The target is a phosphoesterase from Gammaproteobacteria.

Target sequence: MKVGIISDTHGLLRPEAVAALQGCERIIHAGDIGKGDIVQHVSAIAPVQVVSGNNDVGMPWADSVADVLHFDLEGWPTLLVHDIADVPAALRSDTRLVITGHSHKPLIQWRRDCLYINPGSAGRRRFKLPVTLVLLDVQPKALQPELIHLVP

Starting antibody Fv, with heavy (HC) and light (LC) chains each numbered sequentially: VH: QVQLVQSGGEVKKPGASVKVSCKASGYYFEEYDISWVRQAPGQGLEWMGWIRPFTGKTNYEQKFQGRVTMTTDTSTGTAYMELRSLTSDDTAVYYCARMPEGESGGGNNRPMDVWGQGTTVTVSS VL: DIQLTQSPDSLAVSLGERATINCKSSQSLFFFLNQKNYLAWYQQKPGQPPKLLIYWASTRESGVPDRFSGSGSGTDFTLTISSLQAEDVAVYYCQQSLSGKLTFGGGTKVDIK

Here is the predicted structure of the unmutated complex.
């Protein structure tokens, strides 16, 4: 299963992001969406899991968007939350994938048998930070992430 | 088996506080939110607020802001609701109920699928 | 704030007959992403906690008899008991969860005629 992981769009859905997400069977947005129509656009590509971020709070469309999700991603127990600071030190022992955003810094890191992913920001470039998303190949016995740079 | 078991009934004087406990079992406590709902004698259901055990985040109904504190102890799987400055209008049955944090697809659908047995709080002068 | 108005306040229905309960929301309960209405229905029998019957306006909770059905969308919702039984004597509540603050309807008492 091909999964697109995107975050921190802050109201900008780049054509390069839409192109990179083509062919995904699932899309995950880790928050700071910025505009409600971004969720609508990515949902036209594939089914979406989405959480709100701090910059989404107070917008009328954001009241209906959860800020934490626990779900099963094709046999992989997954936690989705915008800020890694909200992840408790003692996770449920069968959690296998943690997806966050907020920092705009890409992260792909195994911590024991749990994969931590921050796809970085797919929105406007900020200082020296890259503009990225992650494509994740979800297999019965493997998670294979790839960091995608959207602009040079 | 998913259960919520509440502490026993209490009789309080006006101006006192009450703290009701709600012990969860049979599920991962930090994966669901807990709502507190009360019902005065002969009246309908009144939502008081919810707490997210995962982060400690709370959302209180405006009527109870400043008088209510909701907390959890994740090591024991127990939720607490404390209501201060009691009046006779606070005489009610107090329920805890679990609900999803959100749903796949990112919505805030929050059906309360499991309820505690209720705790009767009587405030009499 | 989203307000829910139930009607009627009470009704009496003969055994085996249809009972119909309405819930009207001050705002649409439709969530654009999954195209679901975030309305639930509860049954409360005397001396008992509420019991979830219906969520997403029309989805029956596991273990709830087929005679209970929910319908409607947007602002107007209906709970139907197709063939009232003696154990269905209760107060019924609707509840919305589209906003971060939850609200209940005022309740509808169902009795046997």
């Amino acid at each position: 299963m091909k999964v697109g992981i995107i975050s921190d769009t802050h109201g900008l859905l780049r054509p390069e992001a839409v192109a990179a997400l083509q062919g995904c069977e699932r899309i995950i947005h880790a928050g700071d969406i910025g505009k409600g129509d971004i969720v609508q656009h990515v949902s036209a590509i594939a089914p979406v899991q989405v959480v709100s971020g701090n910059n989404d709070v107070g917008m009328p469309w954001a009241d209906s968007v959860a800020d934490v999700l626990h779900f099963d991603l094709e046999g992989w127990p997954t936690l989705l939350v915008h800020d890694i600071a909200d992840v408790p030190a003692a996770l449920r022992s069968d959690t296998r994938l943690v997806i966050t955003g907020h920092s705009h810094k890409p992260l792909i890191q195994w911590r024991r048998d749990c994969l931590y992913i921050n796809p970085g920001s797919a929105g406007r470039r900020r200082f020296k930070l890259p503009v990225t998303l992650v494509l994740l190949d979800v297999q019965p016995k493997a998670l294979q992430p790839e960091l995608i740079h959207l602009v040079p | 088996q998913v259960q919520l078991v509440q502490s026993g009934g209490e009789v309080k004087k006006p101006g006192a506080s009450v703290k009701v406990s709600c012990k969860a079992s049979g599920y991962y406590f930090e994966e669901y939110d807990i709502s507190w709902v009360r019902q005065a004698p002969g009246q309908g259901l009144e939502w008081m607020g919810w707490i997210r055990p995962f982060t400690g985040k709370t959302n209180y109904e405006q009527k109870f802001q400043g008088r209510v504190t909701m907390t959890t102890d994740t090591s024991t799987g127990t939720a607490y609701m404390e209501l201060r400055s009691l009046t006779s209008d606070d005489t009610a049955v107090y329920y805890c109920a679990r609900m999803p944090e959100g749903e796949s697809g990112g919505g805030n659908n929050r059906p309360m699928d499991v309820w505690g047995q209720g705790t009767t709080v009587t405030v009499s002068s | 704030d989203i307000q829910l108005t139930q009607s009627p306040d009470s009704l009496a229905v003969s055994l085996g007959e249809r009972a119909t309960i309405n819930c009207k929301s001050s705002q649409s309960l439709f969530f654009f992403l999954n195209q679901k209405n975030y309305l639930a229905w509860y049954q409360q029998k005397p001396g008992q906690p509420p019991k979830l019957l219906i969520y997403w306006a029309s989805t029956r909770e596991s273990g709830v008899p087929d005679r209970f059905s929910g319908s409607g969308s947007g602002t107007d919702f209906t709970l139907t008991i197709s063939s009232l039984q003696a154990e269905d004597v209760a107060v019924y509540y609707c509840q919305q969860s589209l906003s971060g603050k939850l609200t209940f309807g005022g309740g509808t008492k169902v009795d046997i005629k």

All structures and binding outcomes here were computed, and none was measured in an assay.

The first trial was HC E30I, replacing a glutamate that only grazed target His70 and Ala90. The predicted binding outlook was positive, so this became the incumbent, the best design so far. Ile30 still just brushed His70, while LC Phe31 picked up packing on target Val65. Shedding a charge may have helped, but the contacts offered no clear explanation.

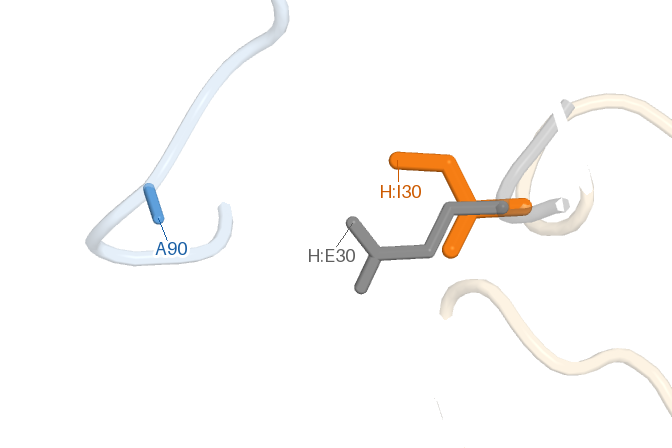
HC E30I near target Ala90, with the old side chain gray, the new one orange and target residues blue. Here and below, any dashes link polar atoms that lie close in one sampled model; the description keeps to bonds found in a majority of the models.

Next came HC K57N + LC F31L. Lys57 had formed a salt bridge with target Asp67, and Phe31 had rested on Ser64 and Val65. With both in the binder, predicted affinity fell sharply, and no reliable pose emerged. Losing the charge pair or the aromatic ring could have been responsible.

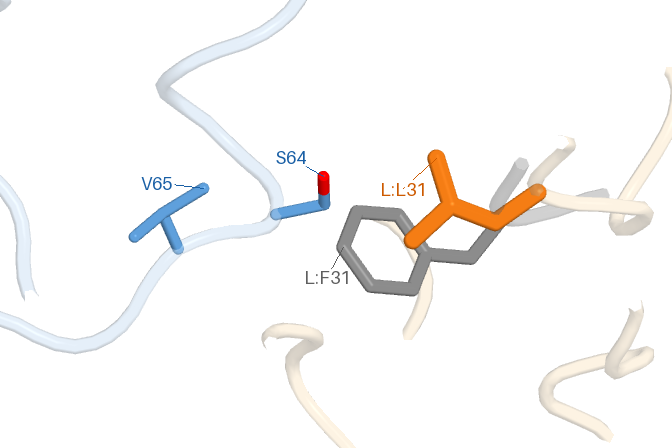
LC F31L beside target Ser64 and Val65.

HC S104D altered a CDR-H3 serine in marginal contact with target Val48, Gln49 and Leu69. Predicted recognition was far poorer than in the incumbent, and the variant could not be placed with confidence. This spot beside a target strand may have been too tight for a larger, charged side chain.

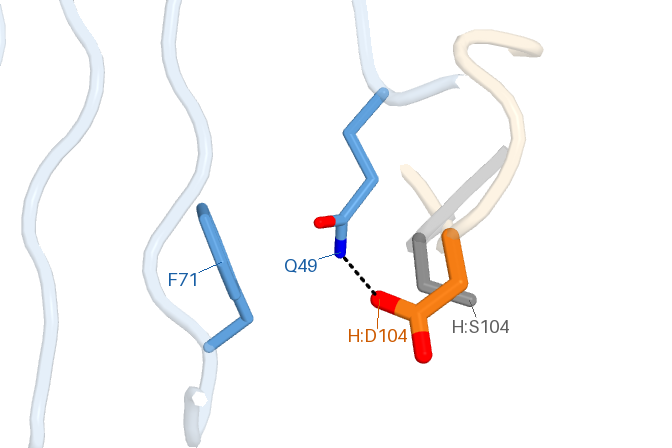
HC S104D with target Gln49 and Phe71.

LC F31Y + L98Q changed the ring lying on target Ser64 and Val65, plus a leucine whose backbone hydrogen-bonded to Ser64. The variant was predicted to lose much of its affinity and had no dependable pose. Both mutations added polar groups around the same target residue, perhaps at a cost in desolvation, but their effects could not be separated.

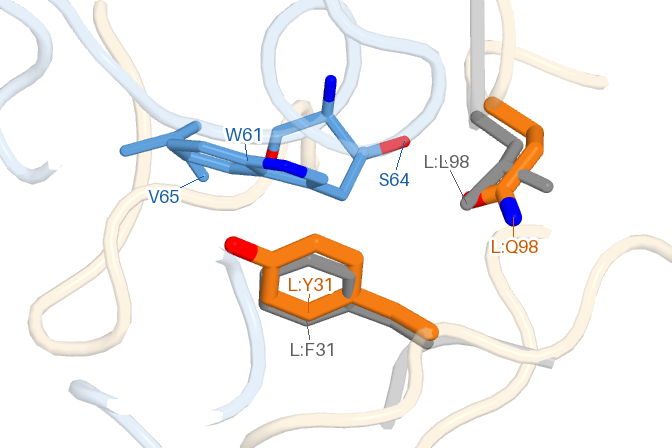
LC F31Y + L98Q laid onto the earlier pose, with target Trp61, Ser64 and Val65.

HC G102P + G105N replaced two CDR-H3 glycines, the first skimming target Ala66 and Leu69, the second Val48 and Val50. With this pair, the modelled binder appeared to bind more tightly, and it became the incumbent.

Pro102 packed on Ala66 and Leu69, and Asn105 made a backbone-to-backbone hydrogen bond with Val50. The HC Ser104 backbone bonded to target Gln49, HC Asn108 packed on Ala66, and HC Ile30 reached Pro88. In exchange, HC Arg52 and Glu101 left target Val68, and Glu101 lost its hydrogen bond to His70. Glycines make a loop flexible, so replacing them plausibly steadied it against the target, though neither mutation could be credited alone.

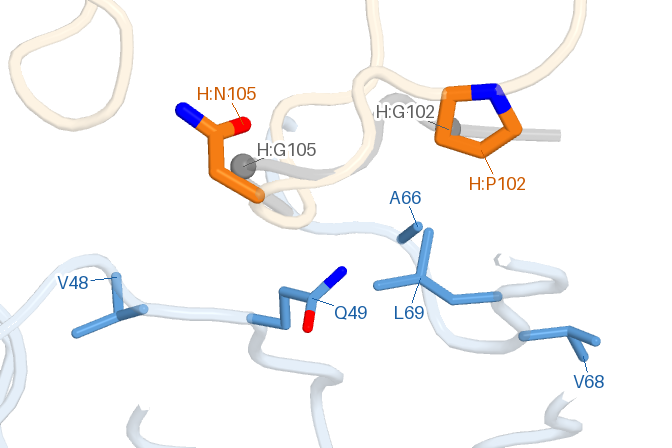
HC G102P + G105N with target Val48, Gln49, Ala66, Val68 and Leu69.

In HC S104R + LC L98Y, both old residues had hydrogen-bonded through their backbones, Ser104 to target Gln49 and Leu98 to Ser64. The computed outlook was strongly negative, with no credible pose. Backbone bonds require close approach, which either bulky replacement might have obstructed.

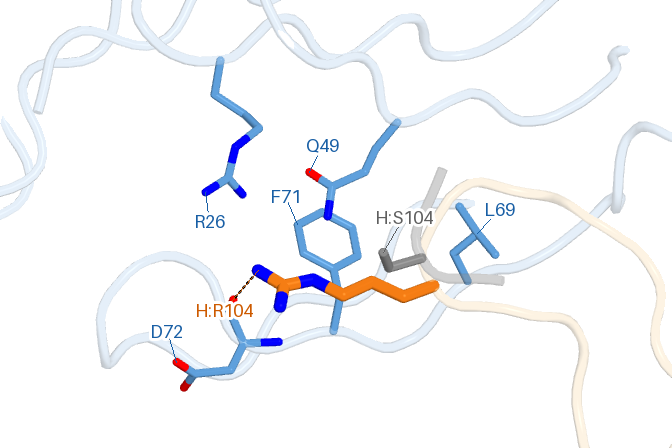
HC S104R with target Arg26, Gln49, Leu69, Phe71 and Asp72.

HC P102G + N108D removed the proline packing on target Ala66 and Leu69, along with an asparagine that touched Ala66 and shared a backbone hydrogen bond with Ser64. When these went in, predicted affinity dropped steeply and the pose became uncertain. Earlier designs had docked with Gly102, which cast suspicion on Asp108, possibly repelled by target Asp63. It was not tested alone.

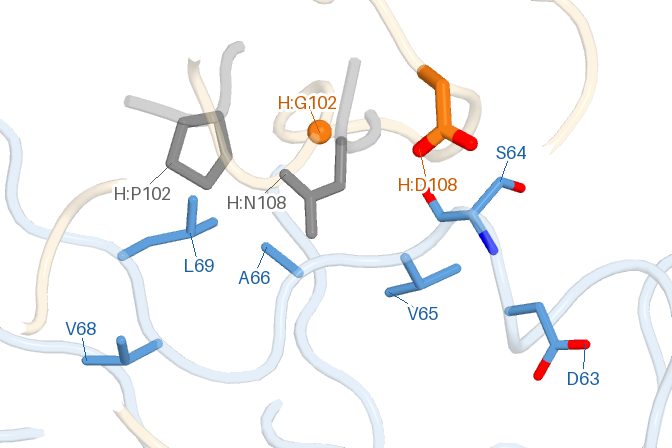
HC P102G + N108D with target Asp63, Ser64, Val65, Ala66, Val68 and Leu69.

LC F31L was then tried by itself, at a point when Phe31 packed on target Trp61, Ser64 and Val65. Modelled recognition was much poorer than in the incumbent, without a trustworthy pose. Leucine kept the hydrophobicity, so the ring's size and flat shape probably mattered. This mutation might also have sufficed to explain the earlier result with HC K57N.

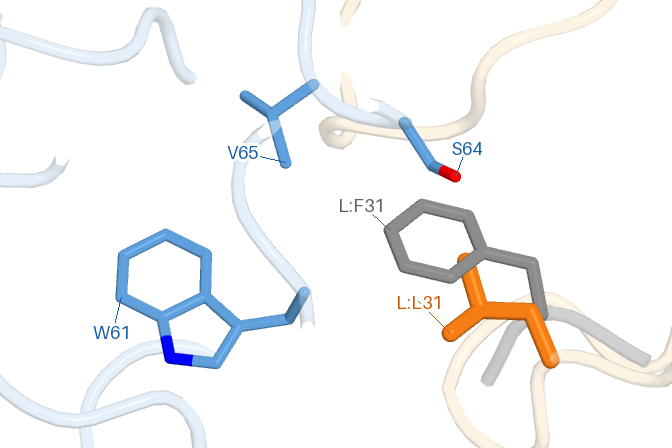
LC F31L superimposed on the earlier pose, with target Trp61, Ser64 and Val65.

LC L98Y alone revisited the leucine whose backbone bonded to target Ser64. The variant suffered a large predicted loss of affinity and found no convincing placement. Tyrosine has the same backbone groups, so its side chain presumably crowded the site or disturbed CDR-L3. A need for leucine's shape and nonpolar character would also fit the earlier glutamine variant.

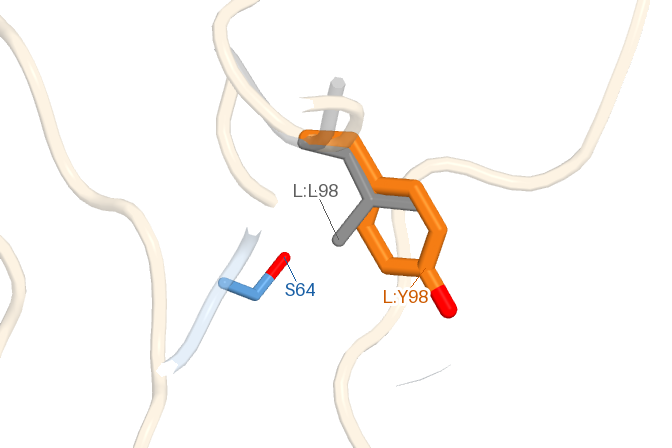
LC L98Y laid onto the earlier pose, with target Ser64.

LC F31D put a carboxylate in place of the ring against target Trp61, Ser64 and Val65. With it, the modelled binder appeared to bind far less tightly, and its position was unresolved. Aspartate is short and costly to bury. Together with the leucine and tyrosine variants, this suggested a preference for an aromatic ring without polar additions, although tyrosine was never isolated.

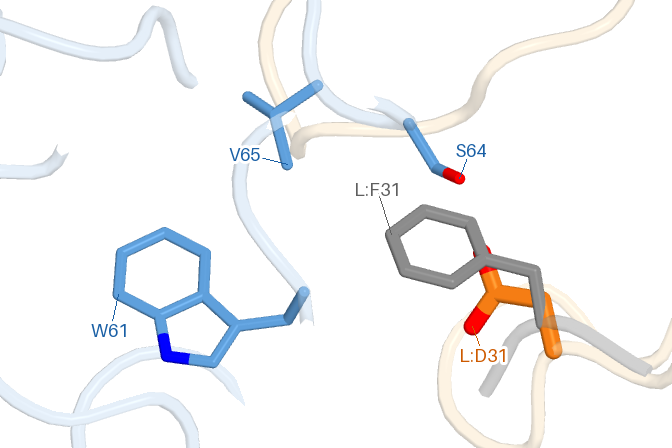
LC F31D overlaid on the earlier pose, with target Trp61, Ser64 and Val65.

HC E103R + S104L changed a glutamate that brushed target Leu69 and the serine whose backbone bonded to Gln49. The predicted outlook was very unfavorable, and no firm pose was found. Acidic, basic and hydrophobic replacements for Ser104 had now all appeared in poorly scoring variants, consistent with limited room, but the charge reversal at 103 could also have contributed.

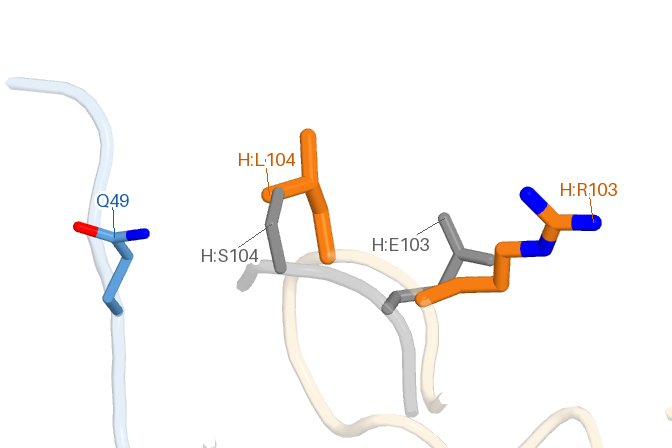
HC E103R + S104L laid onto the earlier pose, with target Gln49.

The next trial was HC E31W + T55N. Glu31 had packed on target His70 and Arg92, forming a salt bridge with the latter, and Thr55 had touched Asp86. With these mutations, predicted affinity rose, giving a new incumbent.

Trp31 lay against His70, Leu79 and Arg92, Asn55 only grazed target Asp67, and HC Glu101 regained its hydrogen bond to His70. An indole can cover a leucine while stacking with histidine or arginine, which may have outweighed the lost salt bridge. Asn55's share remained unknown.

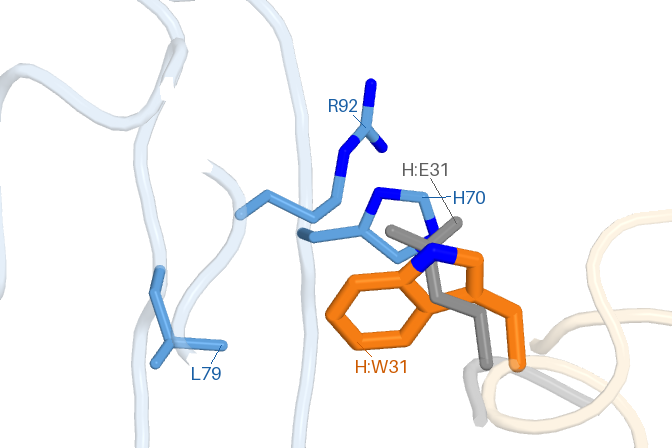
HC E31W with target His70, Leu79 and Arg92.

HC E103S shortened the glutamate that had only glancing contact with target Leu69. Computed recognition was far poorer than in the incumbent. Ser103 brushed Leu69 just as before, but HC Asn105 lost its backbone bond to target Val50, and HC Arg110 its bond to the Asp63 backbone. Glu103 therefore seemed to support the loop's shape, which would also fit the arginine variant.

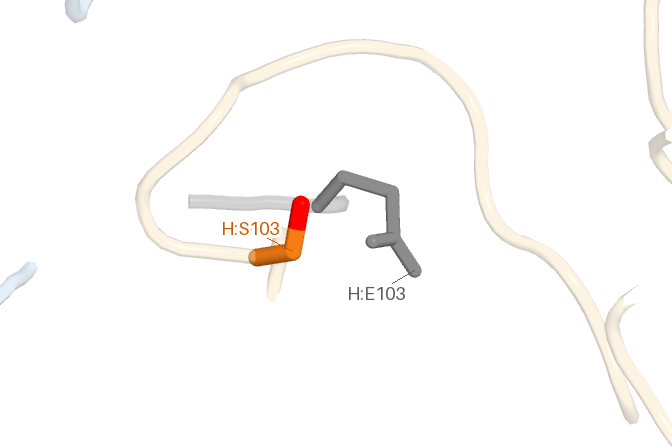
HC E103S, with no target residue close enough to be drawn.

HC W31E + E101P took away the tryptophan on target His70, Leu79 and Arg92 and the glutamate hydrogen-bonded to His70. The variant lost predicted affinity. Glu31 recovered the Arg92 salt bridge without the packing, Pro101 made no lasting contact, and HC Phe54 settled onto His70. The result fitted a preference for tryptophan at 31, though proline might also have strained CDR-H3.

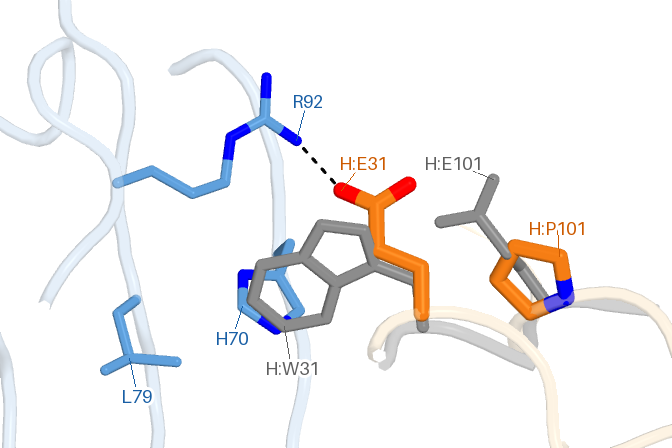
HC W31E + E101P with target His70, Leu79 and Arg92.

HC R110L replaced an arginine that hydrogen-bonded to the backbone of target Asp63. With leucine, the modelled binder appeared to bind much less tightly. Leu110 had no stable target contact, and the backbone bonds from HC Ser104 to target Gln49 and HC Asn105 to Val50 disappeared too. The arginine's long, hydrogen-donating side chain probably helped anchor the whole loop.

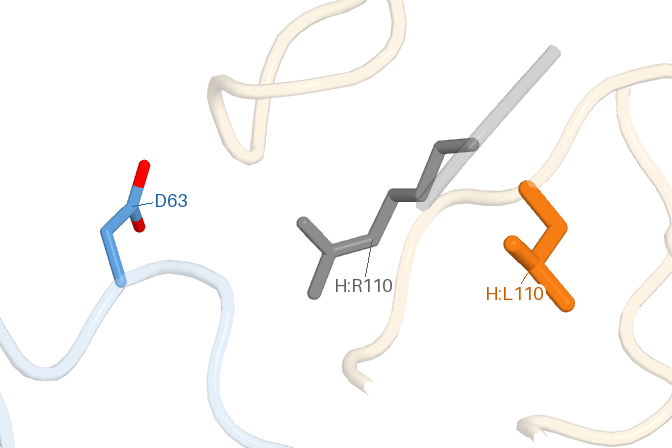
HC R110L with target Asp63.

HC E101L swapped out the glutamate hydrogen-bonded to target His70. The predicted outlook was roughly neutral, and the incumbent stayed. Leu101 packed on Val68 and His70, and the pose shifted. HC Tyr28 reached target Ala90, while HC Trp31 packed on Pro88 and bonded to the Ala90 backbone. Meanwhile HC Arg52 lost its packing on target Asp67, HC Lys57 its salt bridge there, and HC Pro102 its packing on Ala66. The gains and losses apparently cancelled.

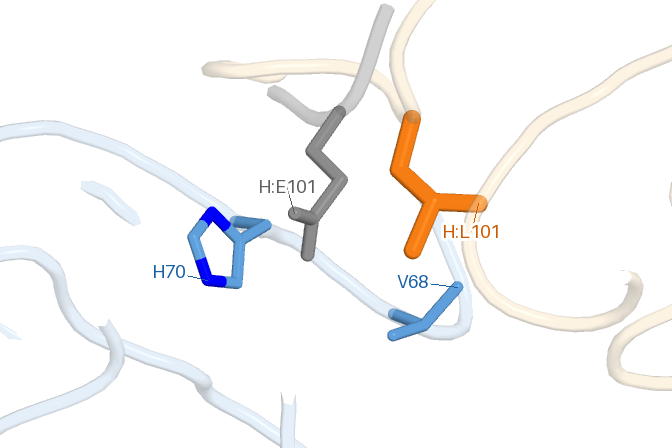
HC E101L with target Val68 and His70, the old binder laid onto the new pose.

The best design overall carried HC E30I + E31W + T55N + G102P + G105N. It was predicted to bind far better than the start, with moderate confidence in its interface.

Final sequence: VH: QVQLVQSGGEVKKPGASVKVSCKASGYYFIWYDISWVRQAPGQGLEWMGWIRPFNGKTNYEQKFQGRVTMTTDTSTGTAYMELRSLTSDDTAVYYCARMPEPESNGGNNRPMDVWGQGTTVTVSS VL: DIQLTQSPDSLAVSLGERATINCKSSQSLFFFLNQKNYLAWYQQKPGQPPKLLIYWASTRESGVPDRFSGSGSGTDFTLTISSLQAEDVAVYYCQQSLSGKLTFGGGTKVDIK

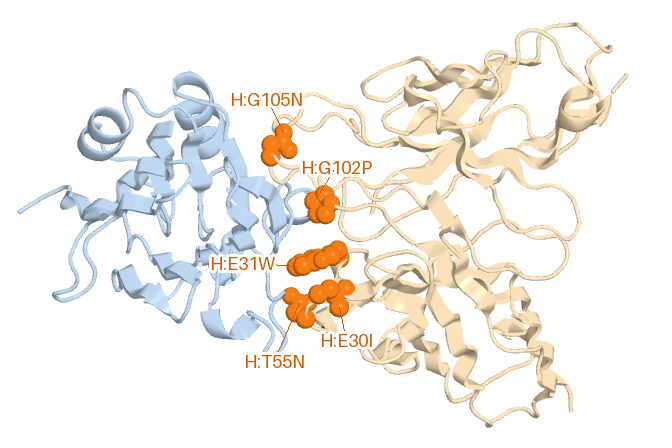
The final complex, with the target pale blue, the binder pale orange and side chains that differ from the start as orange spheres.

The predictions favored a binder whose CDR-H3 backbone fitted closely against target Gln49, Val50, Ser64 and Ala66. That fit went with proline at HC 102, a small serine at 104 and asparagines at 105 and 108, apparently supported by Glu103 and Arg110. They also favored aromatic cover, with LC Phe31 on target Trp61, Ser64 and Val65, and HC Trp31 on His70, Leu79 and Arg92.

In the final model, HC Arg52 and Lys57 supplied positive charge to target Asp67, HC Phe54 covered Val68 and Pro88, and LC Phe32 and Leu33 packed on Val39 and Val50 respectively, though none of these was mutated alone. HC 101 accepted glutamate or leucine. The predictions argued against enlarging HC Ser104, replacing LC Phe31 or Leu98, and trimming HC Glu103 or Arg110, however modest their direct contacts looked.